An antibody Fv against an acyl carrier protein

The binder covers the N-terminal stretch of a Streptosporangiales acyl carrier protein, the adjoining helix, an acidic loop and part of a later helix. All structures and binding effects here are computed, not measured.

Target: MTISLNDMVEIWREVLMVDDVGPRSDFFDLGGHSLTATRIVQRVEQACGVRLPVSAVHDHPTPEALTALLGTPRFTGR

Starting Fv: VH: QVQLVESGGGVVQPGRSLRLSCAASGFTVSEYDMHWVRQAPGKGLEWVALIIRLFGKTYYADSVKGRFTISRDNSKNTVYLQVNTLRAEDTALYYCARGGDPDSYNADTTLAYWGQGTLVTVSS VL: QSVLTQPPSVSAAPGQMVTISCSGSSSNIGLKGVSWYQHLPGTAPKLLIYDNNKRPSGIPDRFSGSKSGTSVTLGITGLQTGDEADYYCGTRERGTRSLVFGGGTKLTVL

Predicted structure:
Amino acid sequence: MTISLNDMVEIWREVLMVDDVGPRSDFFDLGGHSLTATRIVQRVEQACGVRLPVSAVHDHPTPEALTALLGTPRFTGR
Amino acid sequence: QVQLVESGGGVVQPGRSLRLSCAASGFTVSEYDMHWVRQAPGKGLEWVALIIRLFGKTYYADSVKGRFTISRDNSKNTVYLQVNTLRAEDTALYYCARGGDPDSYNADTTLAYWGQGTLVTVSS
Amino acid sequence: QSVLTQPPSVSAAPGQMVTISCSGSSSNIGLKGVSWYQHLPGTAPKLLIYDNNKRPSGIPDRFSGSKSGTSVTLGITGLQTGDEADYYCGTRERGTRSLVFGGGTKLTVL
Repeated sequence: MTISLNDMVEIWREVLMVDDVGPRSDFFDLGGHSLTATRIVQRVEQACGVRLPVSAVHDHPTPEALTALLGTPRFTGR
Repeated sequence: QVQLVESGGGVVQPGRSLRLSCAASGFTVSEYDMHWVRQAPGKGLEWVALIIRLFGKTYYADSVKGRFTISRDNSKNTVYLQVNTLRAEDTALYYCARGGDPDSYNADTTLAYWGQGTLVTVSS
Repeated sequence: QSVLTQPPSVSAAPGQMVTISCSGSSSNIGLKGVSWYQHLPGTAPKLLIYDNNKRPSGIPDRFSGSKSGTSVTLGITGLQTGDEADYYCGTRERGTRSLVFGGGTKLTVL
């Protein structure tokens, strides 16, 4: 339904295959690339029904930043 | 008010099975990580199993892997622990516990609410 | 699996102060936030401290937590006979969603 910060961290851990992910862990520092960004946006859609462009991961490259993007009015149905 | 009520414990012979239930009220079980923790007589707390809110993925302590299954039924707001192939060392008081606030980074290190437990005794 | 080490018991008189230690490693206490639980006889365990030093609503400020490196400490001041209980530290370890608990510390109030 709604993705929490902890859910986003879990998605990142799974997709990037990195155990130590925090709210401000940088996607690129963790070894992220276009395939893993695609998998992140797929998991986000699967969890909450929101389709993000792959560029959203590049533009908001931390779990905290990407989760905050999903909380904006254009994604909450408001 | 958050409340967790465990049931389904009892006295059973080794090799038998039980299904433990954790009925929740005051919150929706699918919105939180949910845990089982046990305490054997005269021993400390031992974490047993987890079902996380995201996709209902499950995790188990090595001591119970392959024998125990955690699940949830969202229509009944209830978490289950299927305990199979019971051994004497599985004798314990089994607690249900709710994880921390999912909007907190530290949600995965905290058991915020606990039930009173249900006793499982494995005896010949 | 990693081990969190606590003293098996501590004791003090009413009104006094005690501390309970919990020692771990860089892969658990050194990496993650620690919670403390009170287990009074015949009741459910109760969260006292989370994230090393934060108190949930309803926990009096005579309960405190601190962390130094791979160790944490629960402090209890103004001891009351009702504080007689088992106390556990707990956290998550690196690379798993498993939780780990210390062995527990029995507090006796004499």

Residues marked HC or LC belong to the binder's heavy or light chain, each numbered sequentially; all others are the target's. Each trial modifies the reference, the best design so far.

Q: HC Thr109, in CDR-H3, has no steady target contact. What would you expect Thr109Arg to do to binding?

A: It is predicted to strengthen it, so this becomes the reference. The arginine sits near the like-charged Arg13, but LC Lys32 and LC Arg92 gain salt bridges to Asp20 and Asp19. The benefit may be indirect.

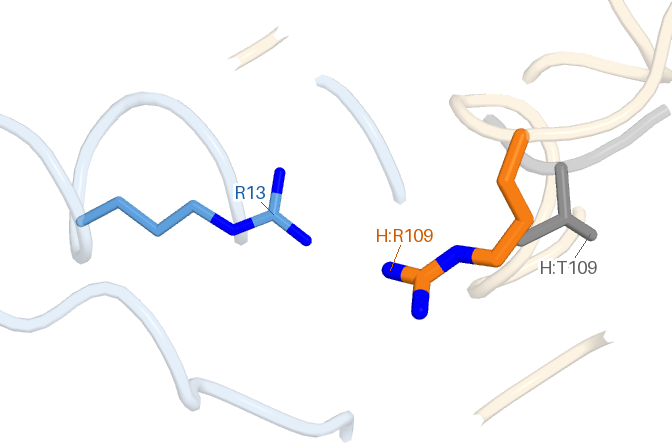
HC Thr109Arg near Arg13, with the old side chain gray, the new one orange and target residues blue. Here and below, any dashes link polar atoms that lie close in one sampled model; a bond that most other predictions lack is treated as absent in the text.

Q: HC Arg53 (CDR-H2) salt-bridges Asp7, HC Pro102 (CDR-H3) hydrogen-bonds through its backbone to Ser4 and Asn6, LC Lys32 (CDR-L1) pairs with Asp20, and the backbone of LC Gly95 (CDR-L3) bonds to Asp19. Do HC Arg53Asn, HC Pro102Thr, LC Lys32His and LC Gly95Tyr together strengthen or weaken the modelled complex?

A: They greatly weaken it in the prediction, leaving no reliable binding arrangement. Losing two salt-bridging side chains may contribute, but blame cannot be assigned.

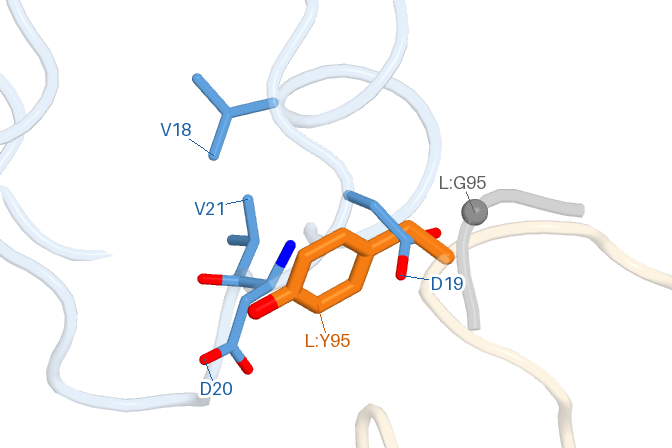
LC Gly95Tyr, overlaid on the reference pose, beside Asp19 and Asp20.

Q: Besides engaging Asp7, HC Arg53 touches Met1 and Thr2. HC Phe55 rests against Gln46 and Ala47, while HC Asp103 and HC Ser104 graze Ser4 to Asn6. Do HC Arg53Lys, Phe55Tyr, Asp103Lys and Ser104Glu leave predicted affinity intact?

A: No, predicted affinity drops sharply, and the placement becomes uncertain. Lysine keeps the charge without arginine's broad hydrogen-bonding group, one possible cause among four.

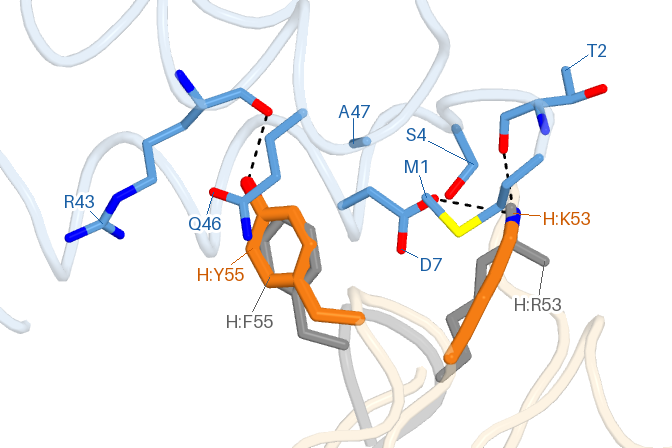
HC Arg53Lys and Phe55Tyr with Thr2, Asp7, Gln46 and Ala47.

Q: HC Ile52 lies against Glu10, and HC Pro102 holds Ser4 and Asn6. Would one anticipate weaker predicted binding from HC Ile52Met with Pro102Ala?

A: Yes, far weaker binding is predicted, with no dependable docking. Both replacements are more flexible, which may loosen the contacting loops.

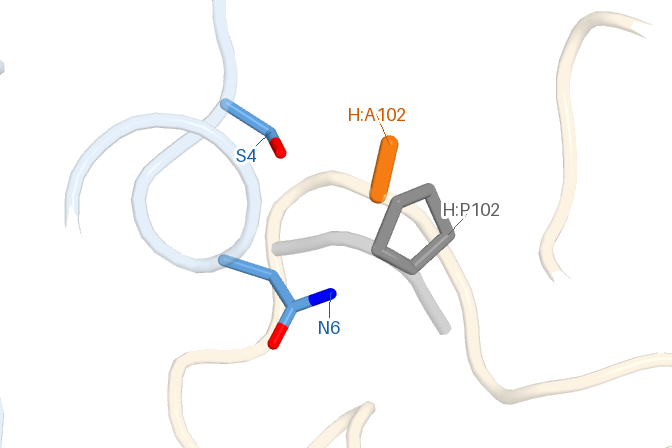
HC Pro102Ala beside Ser4 and Asn6.

Q: LC Leu99, in CDR-L3, makes no lasting target contact. What would you expect of Leu99Ile?

A: Probably nothing: predicted binding is about the same, and the reference stays. The similarly hydrophobic isoleucine also stays clear of the target.

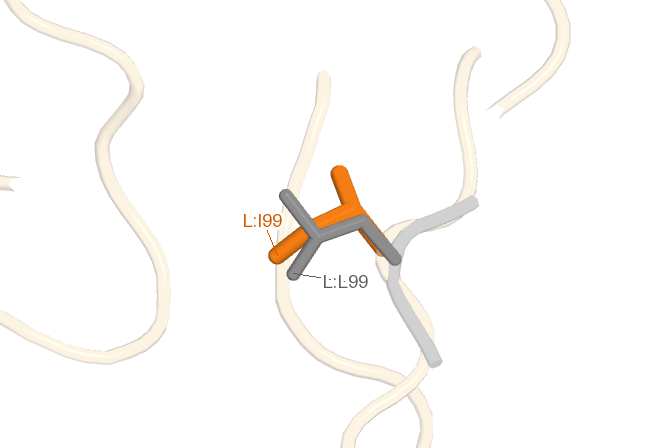
LC Leu99Ile, with no target residue close enough to draw.

Q: HC Ser104 grazes Asn6 and LC Arg94 grazes Asp19; HC Gly56 and LC Leu99 lack steady contacts. Do HC Gly56Ser, HC Ser104Tyr, LC Arg94Asp and LC Leu99Ile strengthen or weaken the modelled complex?

A: They strengthen the modelled complex, and all four enter the reference. The new side chains add little: HC Tyr104 only brushes Asn6, and LC Asp94 sits near the like-charged Asp19. However, HC Tyr105 gains packing on Leu5 and a backbone bond to Asn6, so CDR-H3 may be better seated. No single substitution can be credited.

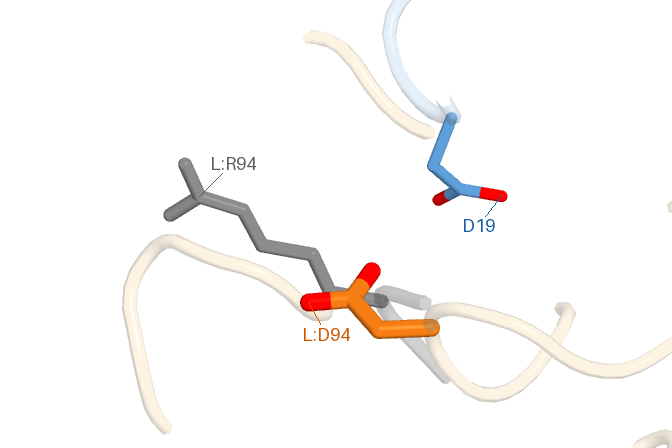
LC Arg94Asp near Asp19.

Q: HC Phe55 covers Gln46 and Ala47, LC Lys32 and LC Gly95 engage Asp19, and LC Arg97 pairs with Glu10. Does predicted affinity survive HC Phe55Glu with LC Lys32Tyr, Gly95Tyr and Arg97His?

A: No, predicted affinity falls steeply, and no trustworthy complex emerges. Removing an aromatic contact and two positive charges plausibly suits this acidic surface poorly.

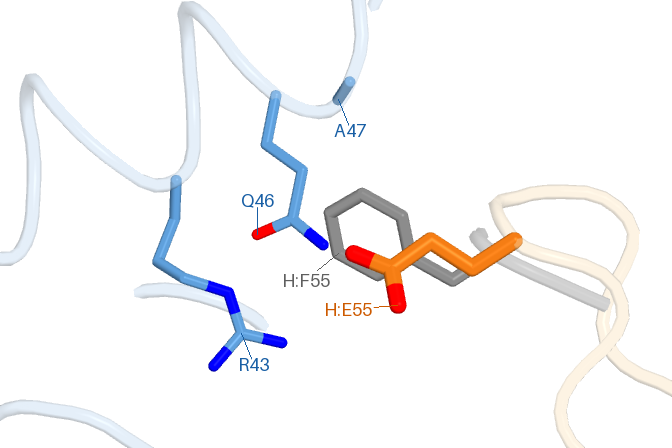
HC Phe55Glu, overlaid on the reference pose, by Arg43, Gln46 and Ala47.

Q: HC Asp103 skims Ser4 and Leu5; HC Tyr105 packs against Leu5, Gly22 and Pro23. Would one anticipate weaker predicted binding from HC Asp103Phe with Tyr105Trp?

A: Yes, weaker binding is predicted. The phenylalanine meets Thr2 and Ser4 and the tryptophan also reaches Val9, but HC Pro102 loses its backbone-to-backbone bond with Asn6, bonding to it differently, and HC Ala107 loses its packing there. Extra bulk may shift the loop.

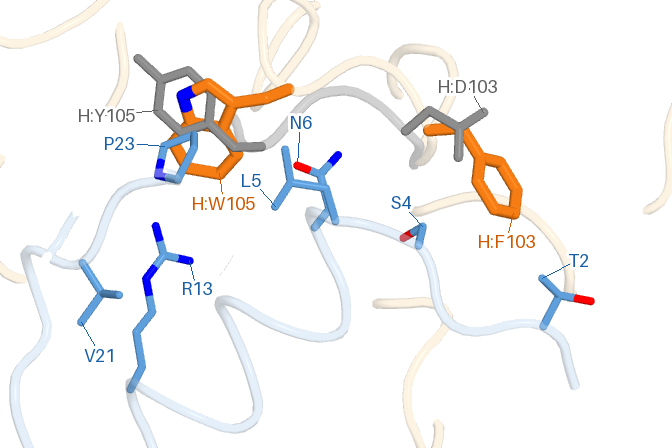
HC Asp103Phe and Tyr105Trp with Thr2, Ser4, Leu5, Asn6 and Pro23.

Q: HC Arg53, HC Asp108 and LC Arg92 form salt bridges with Asp7, Arg13 and Asp19 respectively, and LC Asp94 lies near Asp19. What would you expect of HC Arg53Gln, HC Asp108Leu, LC Arg92Tyr and LC Asp94Asn?

A: Much weaker predicted binding, with the Fv's position unresolved. Neutralizing three salt bridges probably outweighs any relief from repulsion.

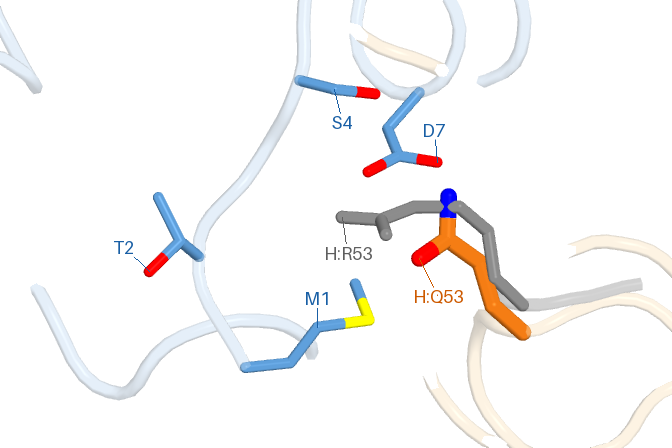
HC Arg53Gln, overlaid on the reference pose, near Thr2 and Asp7.

Q: The backbone of LC Gly95 hydrogen-bonds to Asp19. Does Gly95Arg strengthen or weaken the modelled complex?

A: It greatly weakens the modelled complex. Despite its complementary charge, arginine only grazes Asp19. The backbone bond disappears, as does the bridge from HC Asp108 to Arg13. The loop probably needs glycine's small size or backbone freedom, consistent with both tyrosine-containing variants.

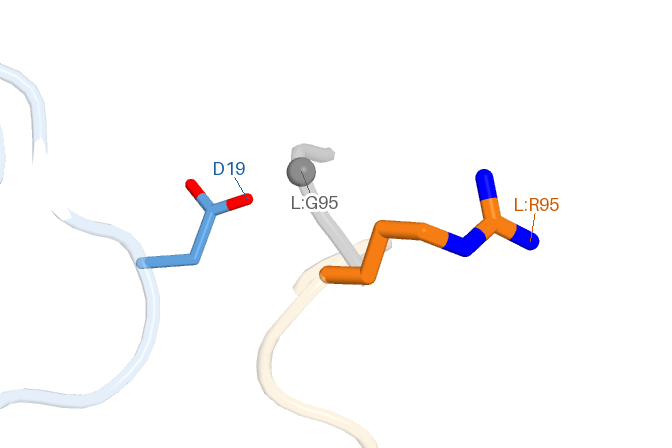
LC Gly95Arg beside Asp19.

Q: HC Pro102, Tyr104 and Tyr105 all touch Asn6, the last also covering Leu5, Gly22 and Pro23, and LC Arg92 pairs with Asp19. Do HC Pro102Ser, Tyr104Lys and Tyr105Ile, with LC Arg92Ser, leave predicted affinity intact?

A: No, predicted affinity drops heavily, without a credible bound structure. This again implicates the proline, though losing the rings or the salt bridge could also explain it.

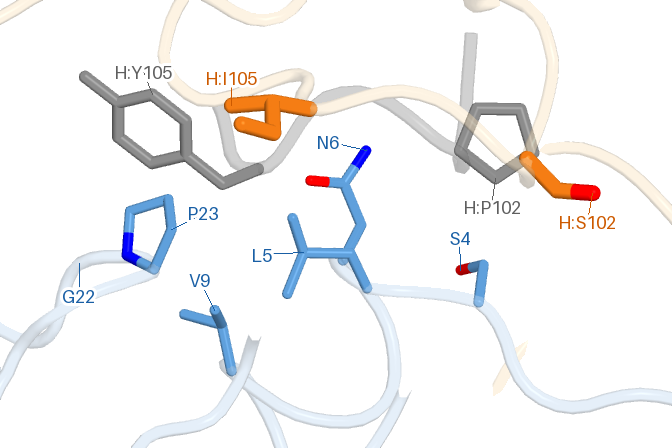
HC Pro102Ser and Tyr105Ile with Ser4, Leu5, Asn6 and Pro23.

Q: HC Asp33, in CDR-H1, has no steady target contact. Would one anticipate weaker predicted binding from Asp33Ser?

A: No, better binding is predicted, and this becomes the reference. Serine makes no contact either, but HC Asp108 gains a backbone bond to Asn6 while losing its bridge to Arg13, which now hydrogen-bonds to HC Asn106. Removing a negative charge may help against an acidic target.

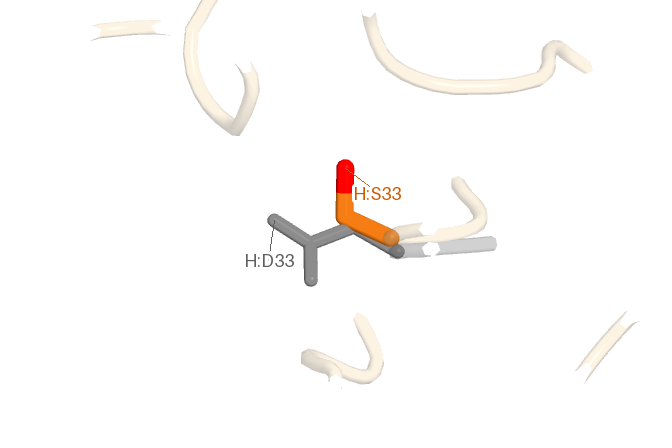
HC Asp33Ser, with no target residue within drawing range.

Q: HC Arg53 pairs with Asp7, and HC Lys57 with Glu14. What would you expect of HC Arg53Glu with Lys57Arg?

A: Far weaker predicted binding, with no convincing fit. Putting a negative charge against Asp7 is the likelier cause, although it is not tested alone.

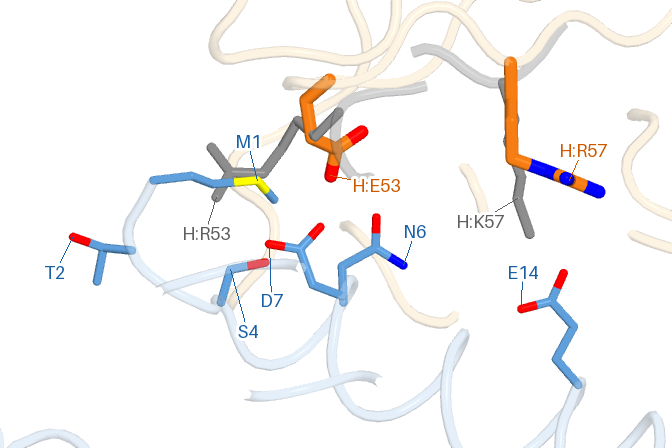
HC Arg53Glu and Lys57Arg, overlaid on the reference pose, with Asp7 and Glu14.

Q: In CDR-L3, LC Glu93 lacks steady contacts and LC Arg97 salt-bridges Glu10. Do LC Glu93Asp and Arg97Lys strengthen or weaken the modelled complex?

A: They strengthen it in the prediction, and both join the reference. Neither new residue holds the target, so the Glu10 bridge is lost. However, HC Arg109 and LC Lys32 gain bridges to Asp19, and LC Arg92 no longer sits against Arg13. This better charge arrangement may explain the gain.

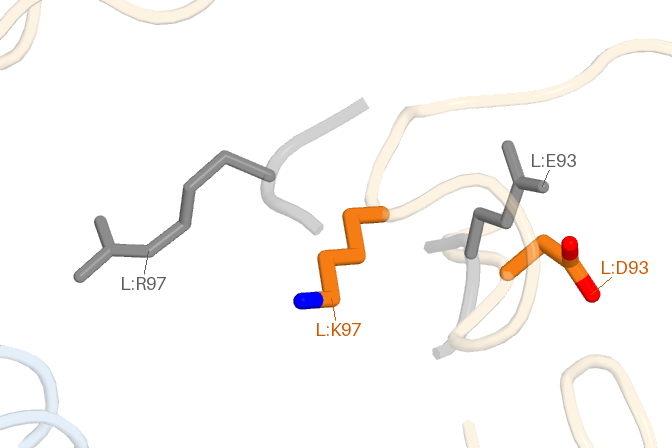
LC Glu93Asp and Arg97Lys, with the old binder overlaid on the new pose and no target residue nearby.

Q: HC Arg109 pairs with Asp19 and lies near Arg13. Does Arg109Gly leave predicted affinity intact?

A: No, predicted affinity drops greatly. Glycine makes no steady contact, and HC Tyr105, Asn106 and Asp108 lose hydrogen bonds to Asn6 or Arg13. Since arginine also outperforms threonine, it probably both supports CDR-H3 and complements the acidic loop.

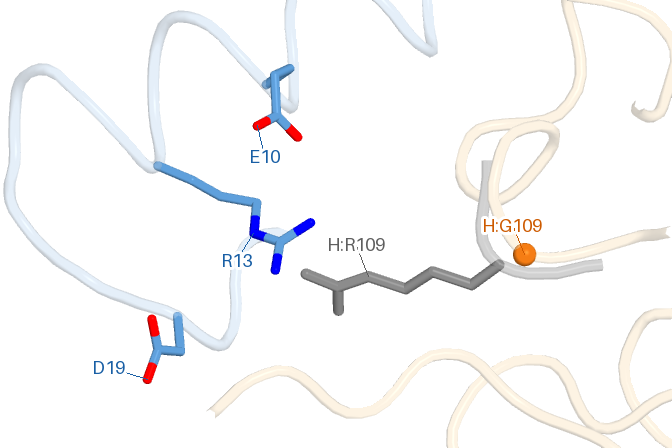
HC Arg109Gly with Glu10, Arg13 and Asp19.

Q: HC Asp103 lightly touches Ser4 and Leu5. Would one anticipate weaker predicted binding from Asp103Phe alone?

A: Yes, weaker binding is predicted. Phenylalanine only skims the same residues, so contacts do not explain the loss. It may also have contributed to the earlier decline alongside HC Tyr105Trp.

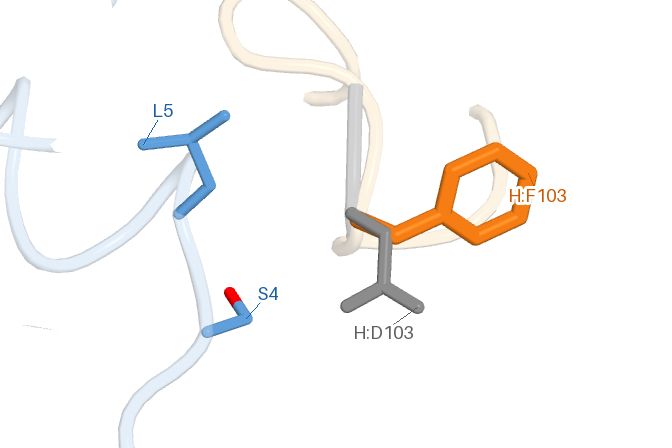
HC Asp103Phe beside Ser4 and Leu5.

The best design carries HC Asp33Ser, Gly56Ser, Ser104Tyr and Thr109Arg, plus LC Glu93Asp, Arg94Asp, Arg97Lys and Leu99Ile. It is predicted to bind far better than the start, with a confidently modelled interface.

Final Fv: VH: QVQLVESGGGVVQPGRSLRLSCAASGFTVSEYSMHWVRQAPGKGLEWVALIIRLFSKTYYADSVKGRFTISRDNSKNTVYLQVNTLRAEDTALYYCARGGDPDYYNADRTLAYWGQGTLVTVSS VL: QSVLTQPPSVSAAPGQMVTISCSGSSSNIGLKGVSWYQHLPGTAPKLLIYDNNKRPSGIPDRFSGSKSGTSVTLGITGLQTGDEADYYCGTRDDGTKSIVFGGGTKLTVL

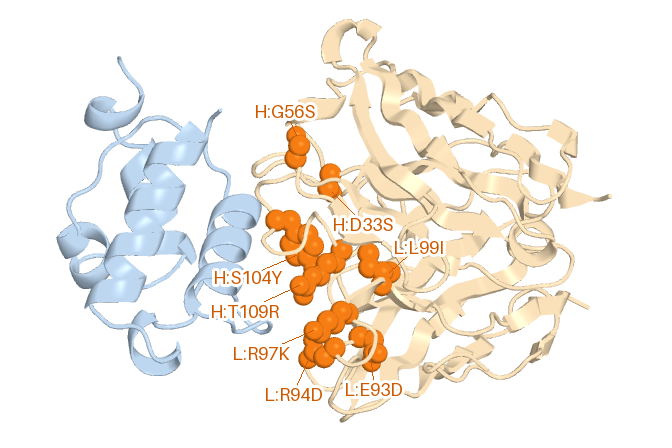
The final complex, with the target pale blue, the binder pale orange and substituted side chains as orange spheres.

The predictions favor positive side chains facing the target's acids: HC Arg53 at Asp7, HC Lys57 at Glu14, and HC Arg109, LC Lys32 and LC Arg92 around Asp19 and Asp20. Hydrophobic HC Ile52, Leu54 and Phe55 cover the helices, while CDR-H3 holds Ser4 and Asn6 through hydrogen bonds and lays the HC Tyr105 ring against Leu5, Gly22 and Pro23.

Single substitutions support arginine at HC 109, glycine at LC 95, serine over aspartate at HC 33, and aspartate over phenylalanine at HC 103. Every variant replacing HC Arg53 or HC Pro102 fares far worse, though always alongside other changes. The predictions favor keeping both, and avoiding bulk at LC 95 or the removal of several salt bridges at once.